Designing an antibody Fv against Q0ATU2

The starting design was an antibody Fv modelled against the protein with UniProt accession Q0ATU2, lying across its strands and the helices and loops beside them. All structures and binding effects described here came from computational prediction, not laboratory measurement.

Target sequence: MLDKKARIRTSREYRNVFEKGKRLSGRFLIIYYVENALDNNRFGFITNKKIGMAVIRNRIKRQLRAIVREYQGQVKNKHDIVLVARAGIGKSSFEGMEKDYIAIMKKAGLFARNANKID

Starting design: VH: QVQLVQSGAEVKKPGSSVKVSCKASGYTFTSYYMHWVRQAPGQGLEWIGYINPSTGYTRYNQKFKDKATITADESTNTAYMELSSLRSEDTAVYYCARGDMWYSDFDYWGQGTLVTVSS VL: DIQMTQSPSTLSASVGDRVTITCSASSDISYMHWYQQKPGKAPKLLIYDASYLESGVPARFSGSGSGTEFTLTISSLQPDDFATYYCQQYNSYPLTFGQGTKVEVK

Predicted complex (target, then binder):
């Protein structure tokens, strides 16, 4: 479970990341990210109605939170990062989402220097 | 029931301005961005920019930065686009289109407003 | 700016034909949207994120592709499908459209 400090909480915080941040797209995910003025990272999660009903959207958010929690120690600090689920994510596996997340975070340069050596 | 109704056609002289309106109904106006897209006669679609109606934040295609000014009035659920210093090449149909903040898929469009610039 | 290039620019076809339209992006965009536009009318969202049909769109329409190459396919062309089709990327600003593909009667 992500710590309360590690959550993007308000609509204003979400809009700031979208409007001021950089965007990268993967197969199942889009990330938006921007430097923050904190000592820590914050994560947000967006699912859209095109993904499915609320039960499905909540399951996807839970899976994405678990993935983020697994790798959060490898993420460079002082970033607000929003993960946006794409329409095809409902047909992906947990492993597929995980691989997509890793690939996008590497492409964004958001993993710490040694992230590629983790076994 | 989502509807975007634009103001009527305009005939303008070079050097003048025009302000096109787009009145939204059937949804929460501040939950979506309002985009403007133009189509010159016999040509394709060109994105002009958007406004976040809840904050007034705008983003422009650099090509139109000094041509277009996008505003919104939350109290009347109406977005506006003003075109300044009109020239004959500004002759086009101008559309408003509702876009999701994250996905930018334009699921509802206004009917279009023809702006004709001629002497 | 990401350039979206459609092919062909014009396509002549008969009712019942299988029609394929392509859209190429100048850099990796992962996914994109397709719109249909009939003369004198606003564009209509047809397919979002390359392959998902918007509500109310007939099943004869399908989309595929990822990265830089995308296709829109009409499995059996109907009279209502004679129109101009546009692709649109949303990977970066400015948002850009392809130049359009006009599907017309052979």
């Amino acid at each position: 479970m992500l710590d309360k400090k590690a959550r993007i909480r308000t609509s204003r915080e979400y809009r700031n990341v979208f409007e001021k941040g950089k965007r990268l797209s993967g197969r199942f995910l889009i990330i938006y990210y921007v430097e923050n003025a904190l000592d820590n990272n914050r994560f947000g999660f967006i699912t859209n109605k095109k993904i499915g009903m609320a039960v499905i959207r909540n399951r996807i958010k839970r899976q994405l939170r678990a993935i983020v929690r697994e790798y959060q120690g490898q993420v460079k600090n002082k970033h607000d990062i929003v993960l946006v689920a794409r329409a095809g994510i409902g047909k992906s596996s947990f492993e597929g989402m995980e691989k997509d997340y890793i690939a996008i975070m590497k492409k964004a340069g958001l993993f710490a220097r040694n992230a590629n050596k983790i076994d | 029931q989502v509807q975007l109704v634009q103001s009527g056609a305009e005939v303008k002289k070079p050097g003048s301005s025009v302000k096109v309106s787009c009145k939204a109904s059937g949804y929460t106006f501040t939950s979506y961005y309002m985009h403007w897209v133009r189509q010159a006669p016999g040509q394709g679609l060109e994105w002009i920019g958007y406004i976040n109606p809840s904050t007034g934040y705008t983003r422009y295609n650099q090509k139109f930065k000094d041509k277009a000014t996008i505003t919104a009035d939350e109290s009347t659920n109406t977005a506006y686009m003003e075109l300044s210093s009109l020239r004959s090449e500004d002759t086009a149909v101008y559309y408003c289109a509702r876009g999701d903040m994250w996905y930018s898929d334009f699921d509802y469009w206004g009917q279009g407003t023809l702006v004709t610039v001629s002497s | 700016d990401i350039q979206m290039t459609q092919s062909p620019s014009t396509l002549s076809a008969s009712v019942g034909d299988r029609v394929t339209i392509t859209c190429s992006a100048s850099s990796d965009i992962s996914y994109m949207h397709w719109y249909q536009q009939k003369p004198g009318k606003a564009p209509k969202l047809l397919i979002y994120d390359a392959s998902y049909l918007e509500s109310g769109v007939p099943a004869r329409f399908s989309g595929s592709g990822s990265g830089t190459e995308f296709t829109l396919t009409i499995s059996s062309l109907q009279p209502d499908d004679f129109a101009t089709y546009y692709c649109q990327q949303y990977n970066s600003y400015p948002l850009t459209f392809g130049q359009g593909t006009k599907v017309e009667v052979k």

Numbering is sequential along each chain. At the centre of the interface, heavy-chain W102 sat among target Y14, F18, Y32, I46, V82 and V84, while heavy-chain Y103 rested against target N48 and V84. The first and second heavy-chain loops met the target helix carrying R15, F18 and E19. The light chain reached target R23 and S25 and the loop from R86 to G88. Salt bridges joined heavy-chain D105 to target K50 and light-chain D49 to target R86.

The first mutant, light-chain S92D+Y93T, was predicted to leave binding about the same. Both original residues had grazed target R23, and the tyrosine also brushed F18. Neither replacement kept a steady contact, so placing an acid near this arginine produced no salt bridge. The starting design was kept.

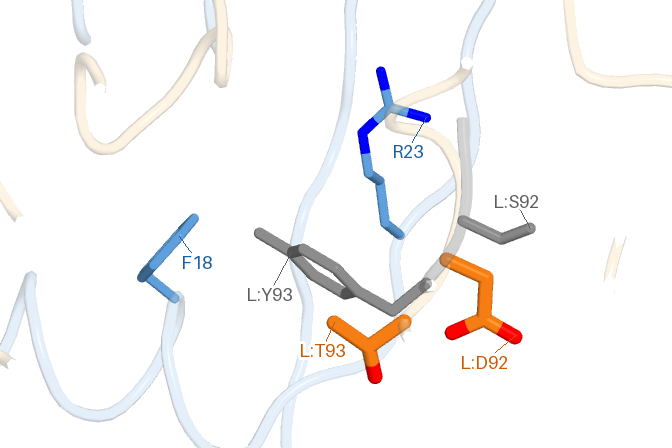
Light-chain S92D+Y93T near target F18 and R23, with old side chains gray, new ones orange and target residues blue. These views use one predicted model apiece and draw its polar contacts as dashes; some don't hold up in repeat predictions, and the text doesn't count them.

Heavy-chain D105Y+F106M with light-chain S92D also made little difference to predicted binding and was set aside. Heavy-chain Y105 gave up the salt bridge to target K50, instead leaning against that lysine and hydrogen bonding to target N48, possibly an even trade. Heavy-chain position 106 had no steady target contact in either form, and light-chain D92 only skimmed target R23.

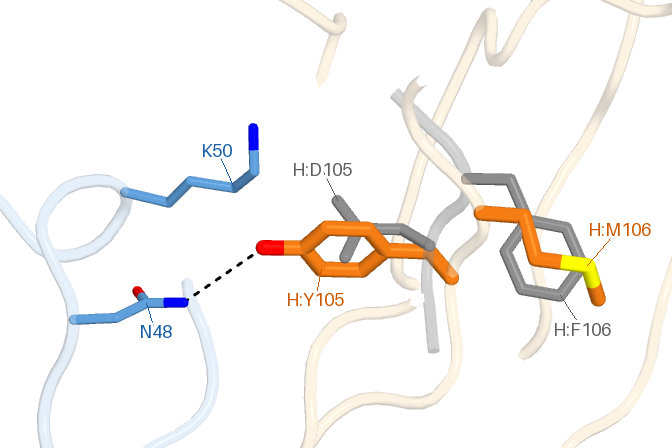
Heavy-chain D105Y+F106M with target N48 and K50.

Heavy-chain S54E with light-chain D49Q was predicted to diminish binding sharply. The serine had only brushed target R15, whereas the aspartate had paired with target R86, a salt bridge that neutral glutamine cannot make. Losing it is a plausible cause, but the mutations came together and the mutant's placement was too uncertain to interpret. Neither was kept.

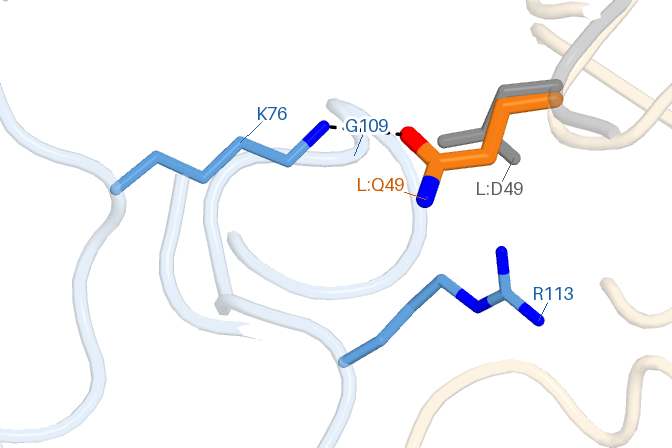
Light-chain D49Q, with the old binder laid onto the new pose and target K76, G109 and R113 drawn.

A large boost in binding was predicted for light-chain Y90F. In the third light-chain loop, the tyrosine had touched target R23 and I30 and hydrogen bonded to R86. Phenylalanine lost that bond, kept the backbone hydrogen bond to R23, and lay against target F18 and R23. Nearby, light-chain S30 gained a backbone hydrogen bond to target R86, and light-chain Y31 met target I30. Removing the hydroxyl may have suited this partly hydrophobic surface and let the neighbouring loop settle. This became the best design so far.

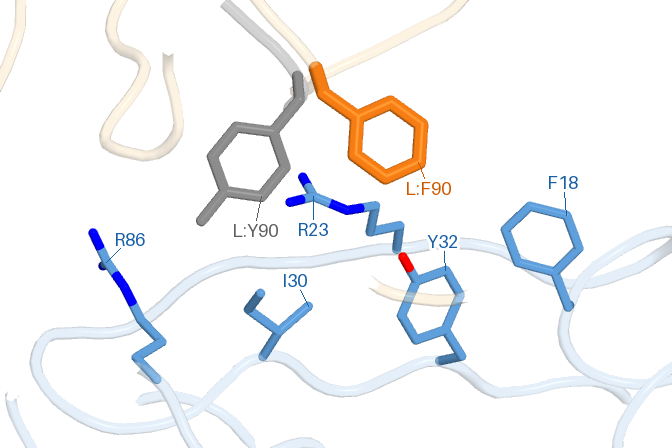
Light-chain Y90F among target F18, R23, I30, Y32 and R86.

Heavy-chain D105Y with light-chain F90Y+S92E greatly diminished predicted binding and was dropped. The restored tyrosine bonded to target R86 again, and the contacts just gained by light-chain S30 and Y31 disappeared. Heavy-chain Y105 lay against target K50 in place of the salt bridge, while light-chain E92 hardly reached target R23. The reversal points to the returning hydroxyl, although the other mutations may have contributed.

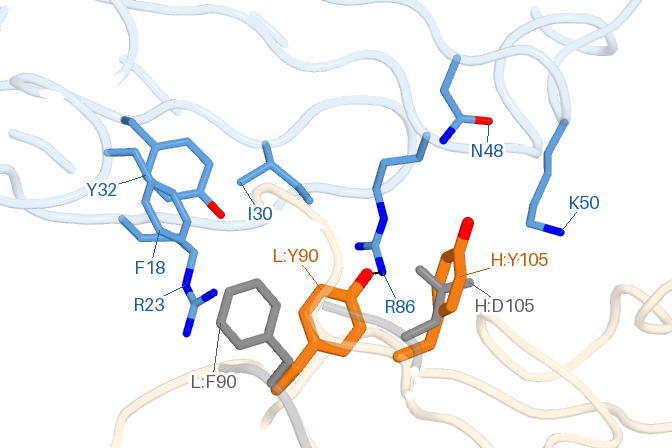
Light-chain F90Y and heavy-chain D105Y with target F18, R23, I30, Y32, N48, K50 and R86.

Heavy-chain Y32H+Y50W was predicted to boost binding. Position 32 had no steady target contact before or after. At position 50, in the second heavy-chain loop, tyrosine had scarcely reached target F18 and E19, whereas tryptophan rested against both. Heavy-chain Y33 and N52 also gained contacts with target R15, and heavy-chain Y57 with target K20. The larger ring probably fitted the helix more closely, though it was not tested alone. Both mutations were carried forward.

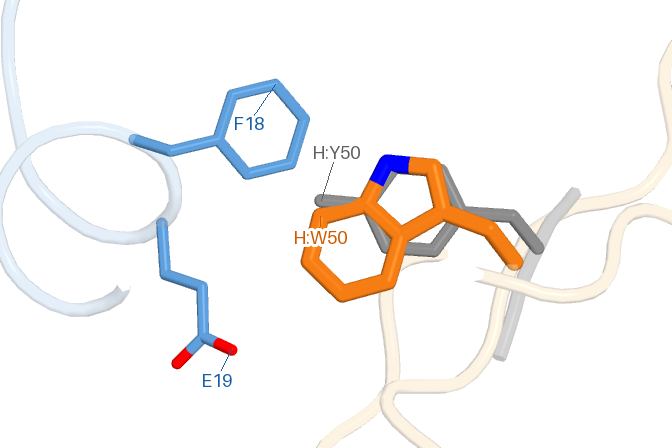
Heavy-chain Y50W beside target F18 and E19.

On its own, heavy-chain F106M was predicted to diminish binding severely. Neither side chain made steady contact with the target, yet heavy-chain T30 and Y33 lost their hold on target R15, and heavy-chain W50 slipped off target E19, while the light chain gained contacts. Phenylalanine may support the base of the third heavy-chain loop. The same mutation had been tolerated in an earlier combination, however, so its cost seems to depend on the surrounding sequence. Phenylalanine stayed.

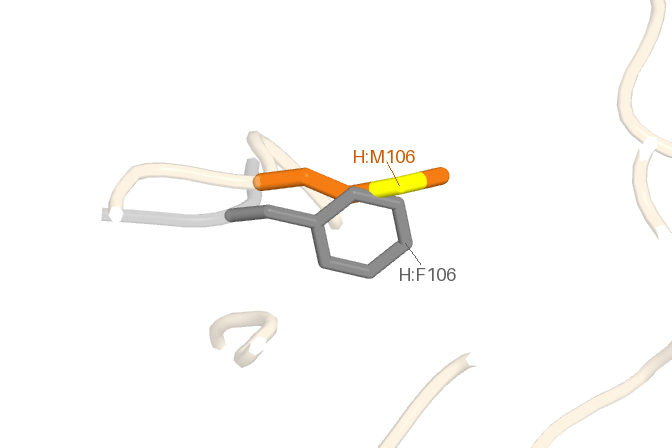
Heavy-chain F106M, with no target residue close enough to draw.

For heavy-chain W50Y with light-chain S92D, the prediction was greatly diminished binding. The mutant gave up the tryptophan that had covered target F18 and E19, and it could not be placed reliably on the target. That loss may have mattered, but heavy-chain Y50 and light-chain D92 had coexisted without penalty before, so the contacts do not explain the size of the drop. The best design so far was unchanged.

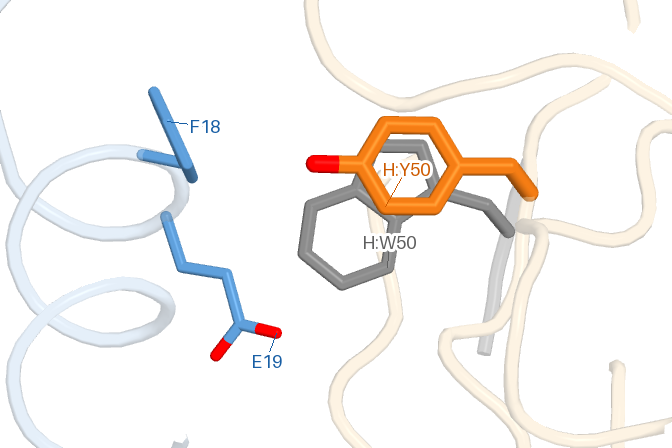
Heavy-chain W50Y with target F18 and E19.

Heavy-chain S104G with light-chain S30G left predicted binding essentially level and was not adopted. Heavy-chain position 104 had no steady target contact either way. Light-chain G30 lost the serine's contacts with target S25 but retained the backbone hydrogen bond to target R86, while light-chain Y31 picked up target R23. The serine side chain therefore seemed dispensable.

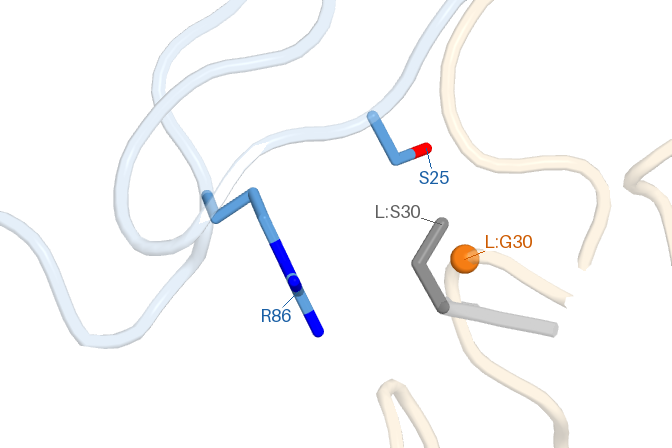
Light-chain S30G near target S25 and R86.

Heavy-chain H32N+D105Y with light-chain D28S+S30G was predicted to boost binding. Heavy-chain N32 now brushed target R15, and heavy-chain Y105 exchanged the salt bridge for packing against target K50, whose long hydrocarbon stem can suit an aromatic ring. Light-chain G30 again kept only the backbone bond to target R86, and light-chain position 28 had no steady contact before or after. Light-chain Y31 lost contact with target R86, as did light-chain F90 with target F18. These changes do not clearly explain the gain, and no single mutation can take the credit. All four entered the best design so far.

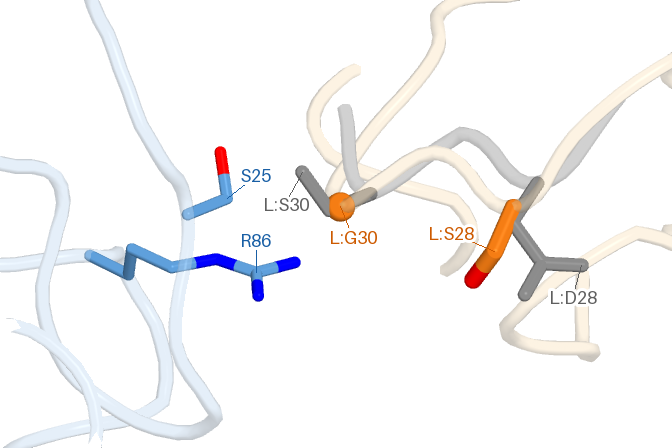
Light-chain D28S+S30G with target S25 and R86.

Predicted binding held steady with heavy-chain M101E. Methionine had lain against target R15 and F18. Glutamate kept the F18 contact, formed a salt bridge with R15 and added a backbone hydrogen bond to target Y32, while heavy-chain R59 lost its bond to the backbone of target E19. The cost of taking a charged group out of water may have offset the new pairing. Methionine was retained.

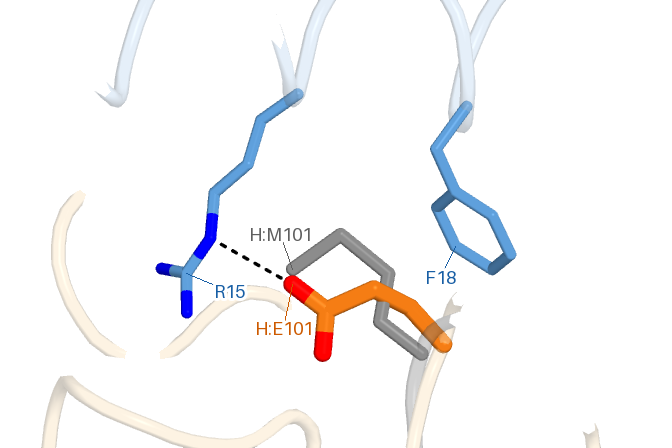
Heavy-chain M101E beside target R15 and F18.

Heavy-chain Y33Q with light-chain Y31T was predicted to diminish binding. The heavy-chain tyrosine had spanned target R15, F18 and E19 and hydrogen bonded to E19, whereas glutamine touched only F18. Heavy-chain T30, N52 and M101 also lost contacts with target R15. In the light chain, threonine engaged target R86 but left S25 and I30, which the tyrosine had covered. The smaller polar side chains probably could not replace the broad ring surfaces, though their separate costs are unknown. Both tyrosines stayed.

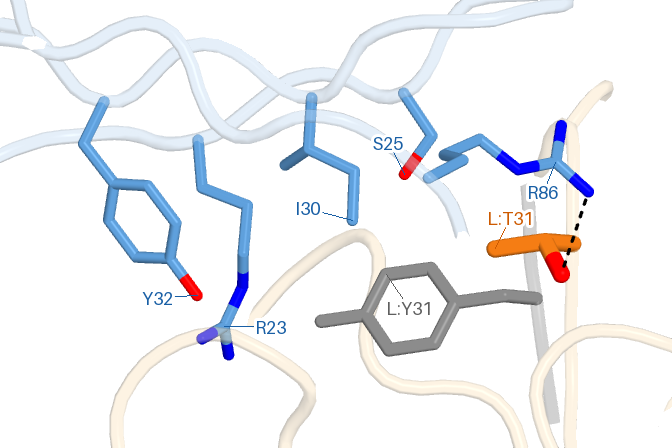
Light-chain Y31T among target R23, S25, I30, Y32 and R86.

Heavy-chain S54E+M101E brought no appreciable change in predicted binding and was not kept. Where serine had grazed target R15 and methionine had rested against it, both glutamates formed salt bridges. Meanwhile, heavy-chain R59 and light-chain Y52 lost hydrogen bonds to the target backbone at E19 and G88, respectively. Extra charge around this arginine again seemed to offer no net benefit.

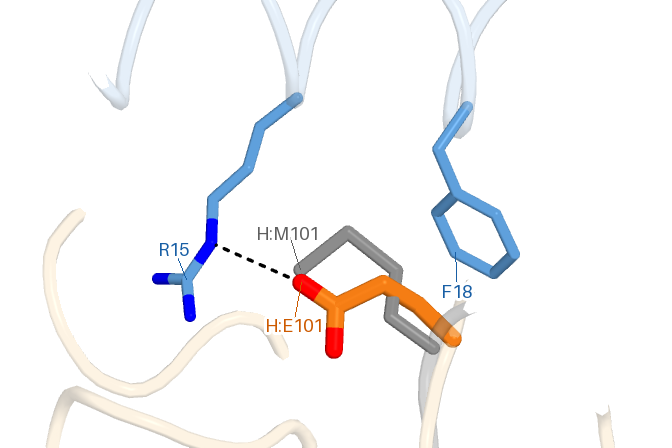
Heavy-chain M101E, as part of the double mutant, with target R15 and F18.

With heavy-chain Y108V, binding was expected to stay much the same. Neither residue, at the end of the third heavy-chain loop, made steady contact with the target. Heavy-chain Y105 gained a hydrogen bond to target N48, and light-chain Y31 regained target R86, without evident benefit. The mutation was not adopted.

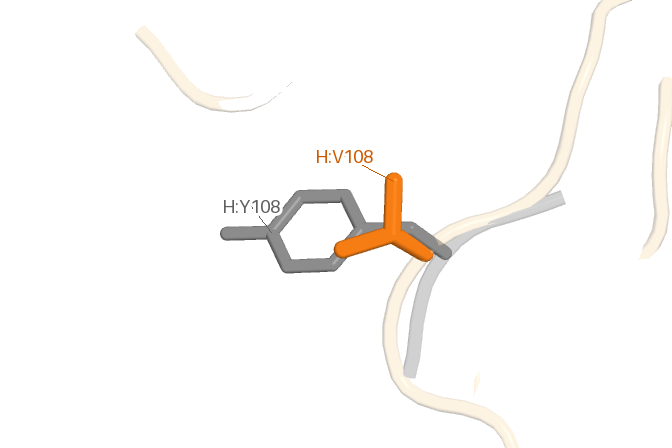
Heavy-chain Y108V, with no target residue near enough to show.

The best design overall carried heavy-chain Y32N+Y50W+D105Y and light-chain D28S+S30G+Y90F. Together these were predicted to boost binding greatly over the start, with a confidently modelled interface.

Final design: VH: QVQLVQSGAEVKKPGSSVKVSCKASGYTFTSNYMHWVRQAPGQGLEWIGWINPSTGYTRYNQKFKDKATITADESTNTAYMELSSLRSEDTAVYYCARGDMWYSYFDYWGQGTLVTVSS VL: DIQMTQSPSTLSASVGDRVTITCSASSSIGYMHWYQQKPGKAPKLLIYDASYLESGVPARFSGSGSGTEFTLTISSLQPDDFATYYCQQFNSYPLTFGQGTKVEVK

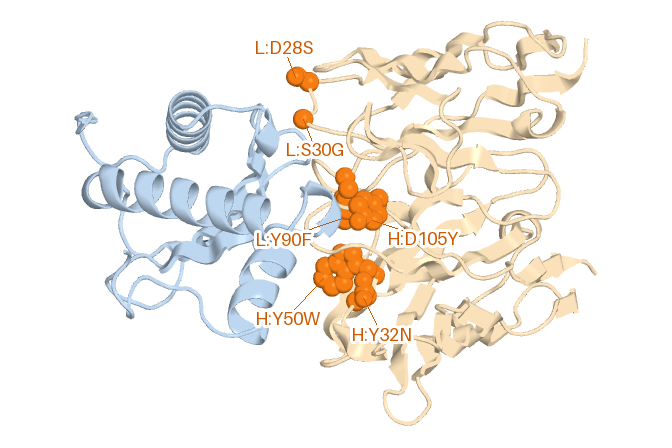
The whole final complex, with the target pale blue, the binder pale orange and side chains that differ from the start as orange spheres.

Against this target, the predictions favor an aromatic core. Heavy-chain W102 occupied the hydrophobic patch around target F18, Y32 and V84, with heavy-chain Y103 alongside, although neither was varied. Large rings at heavy-chain Y33 and W50 suited the target helix at F18 and E19, and light-chain Y31 covered target S25 and I30. The clearest single gain came from phenylalanine over tyrosine at light-chain position 90. Target R86 was held by the acid of light-chain D49 and the backbone of light-chain position 30, where glycine sufficed. Target K50 accepted either aspartate or tyrosine at heavy-chain position 105, and paired with light-chain E54 in the final design.

The predictions argue against restoring the hydroxyl at light-chain position 90 or putting methionine in place of heavy-chain F106, even though that residue lacked steady target contact. More tentatively, since the mutations came in combination, they argue against shrinking the rings at heavy-chain positions 33 and 50 and light-chain position 31, or neutralizing light-chain D49. Adding acids near target R15 or R23 brought no predicted boost, even where new salt bridges formed.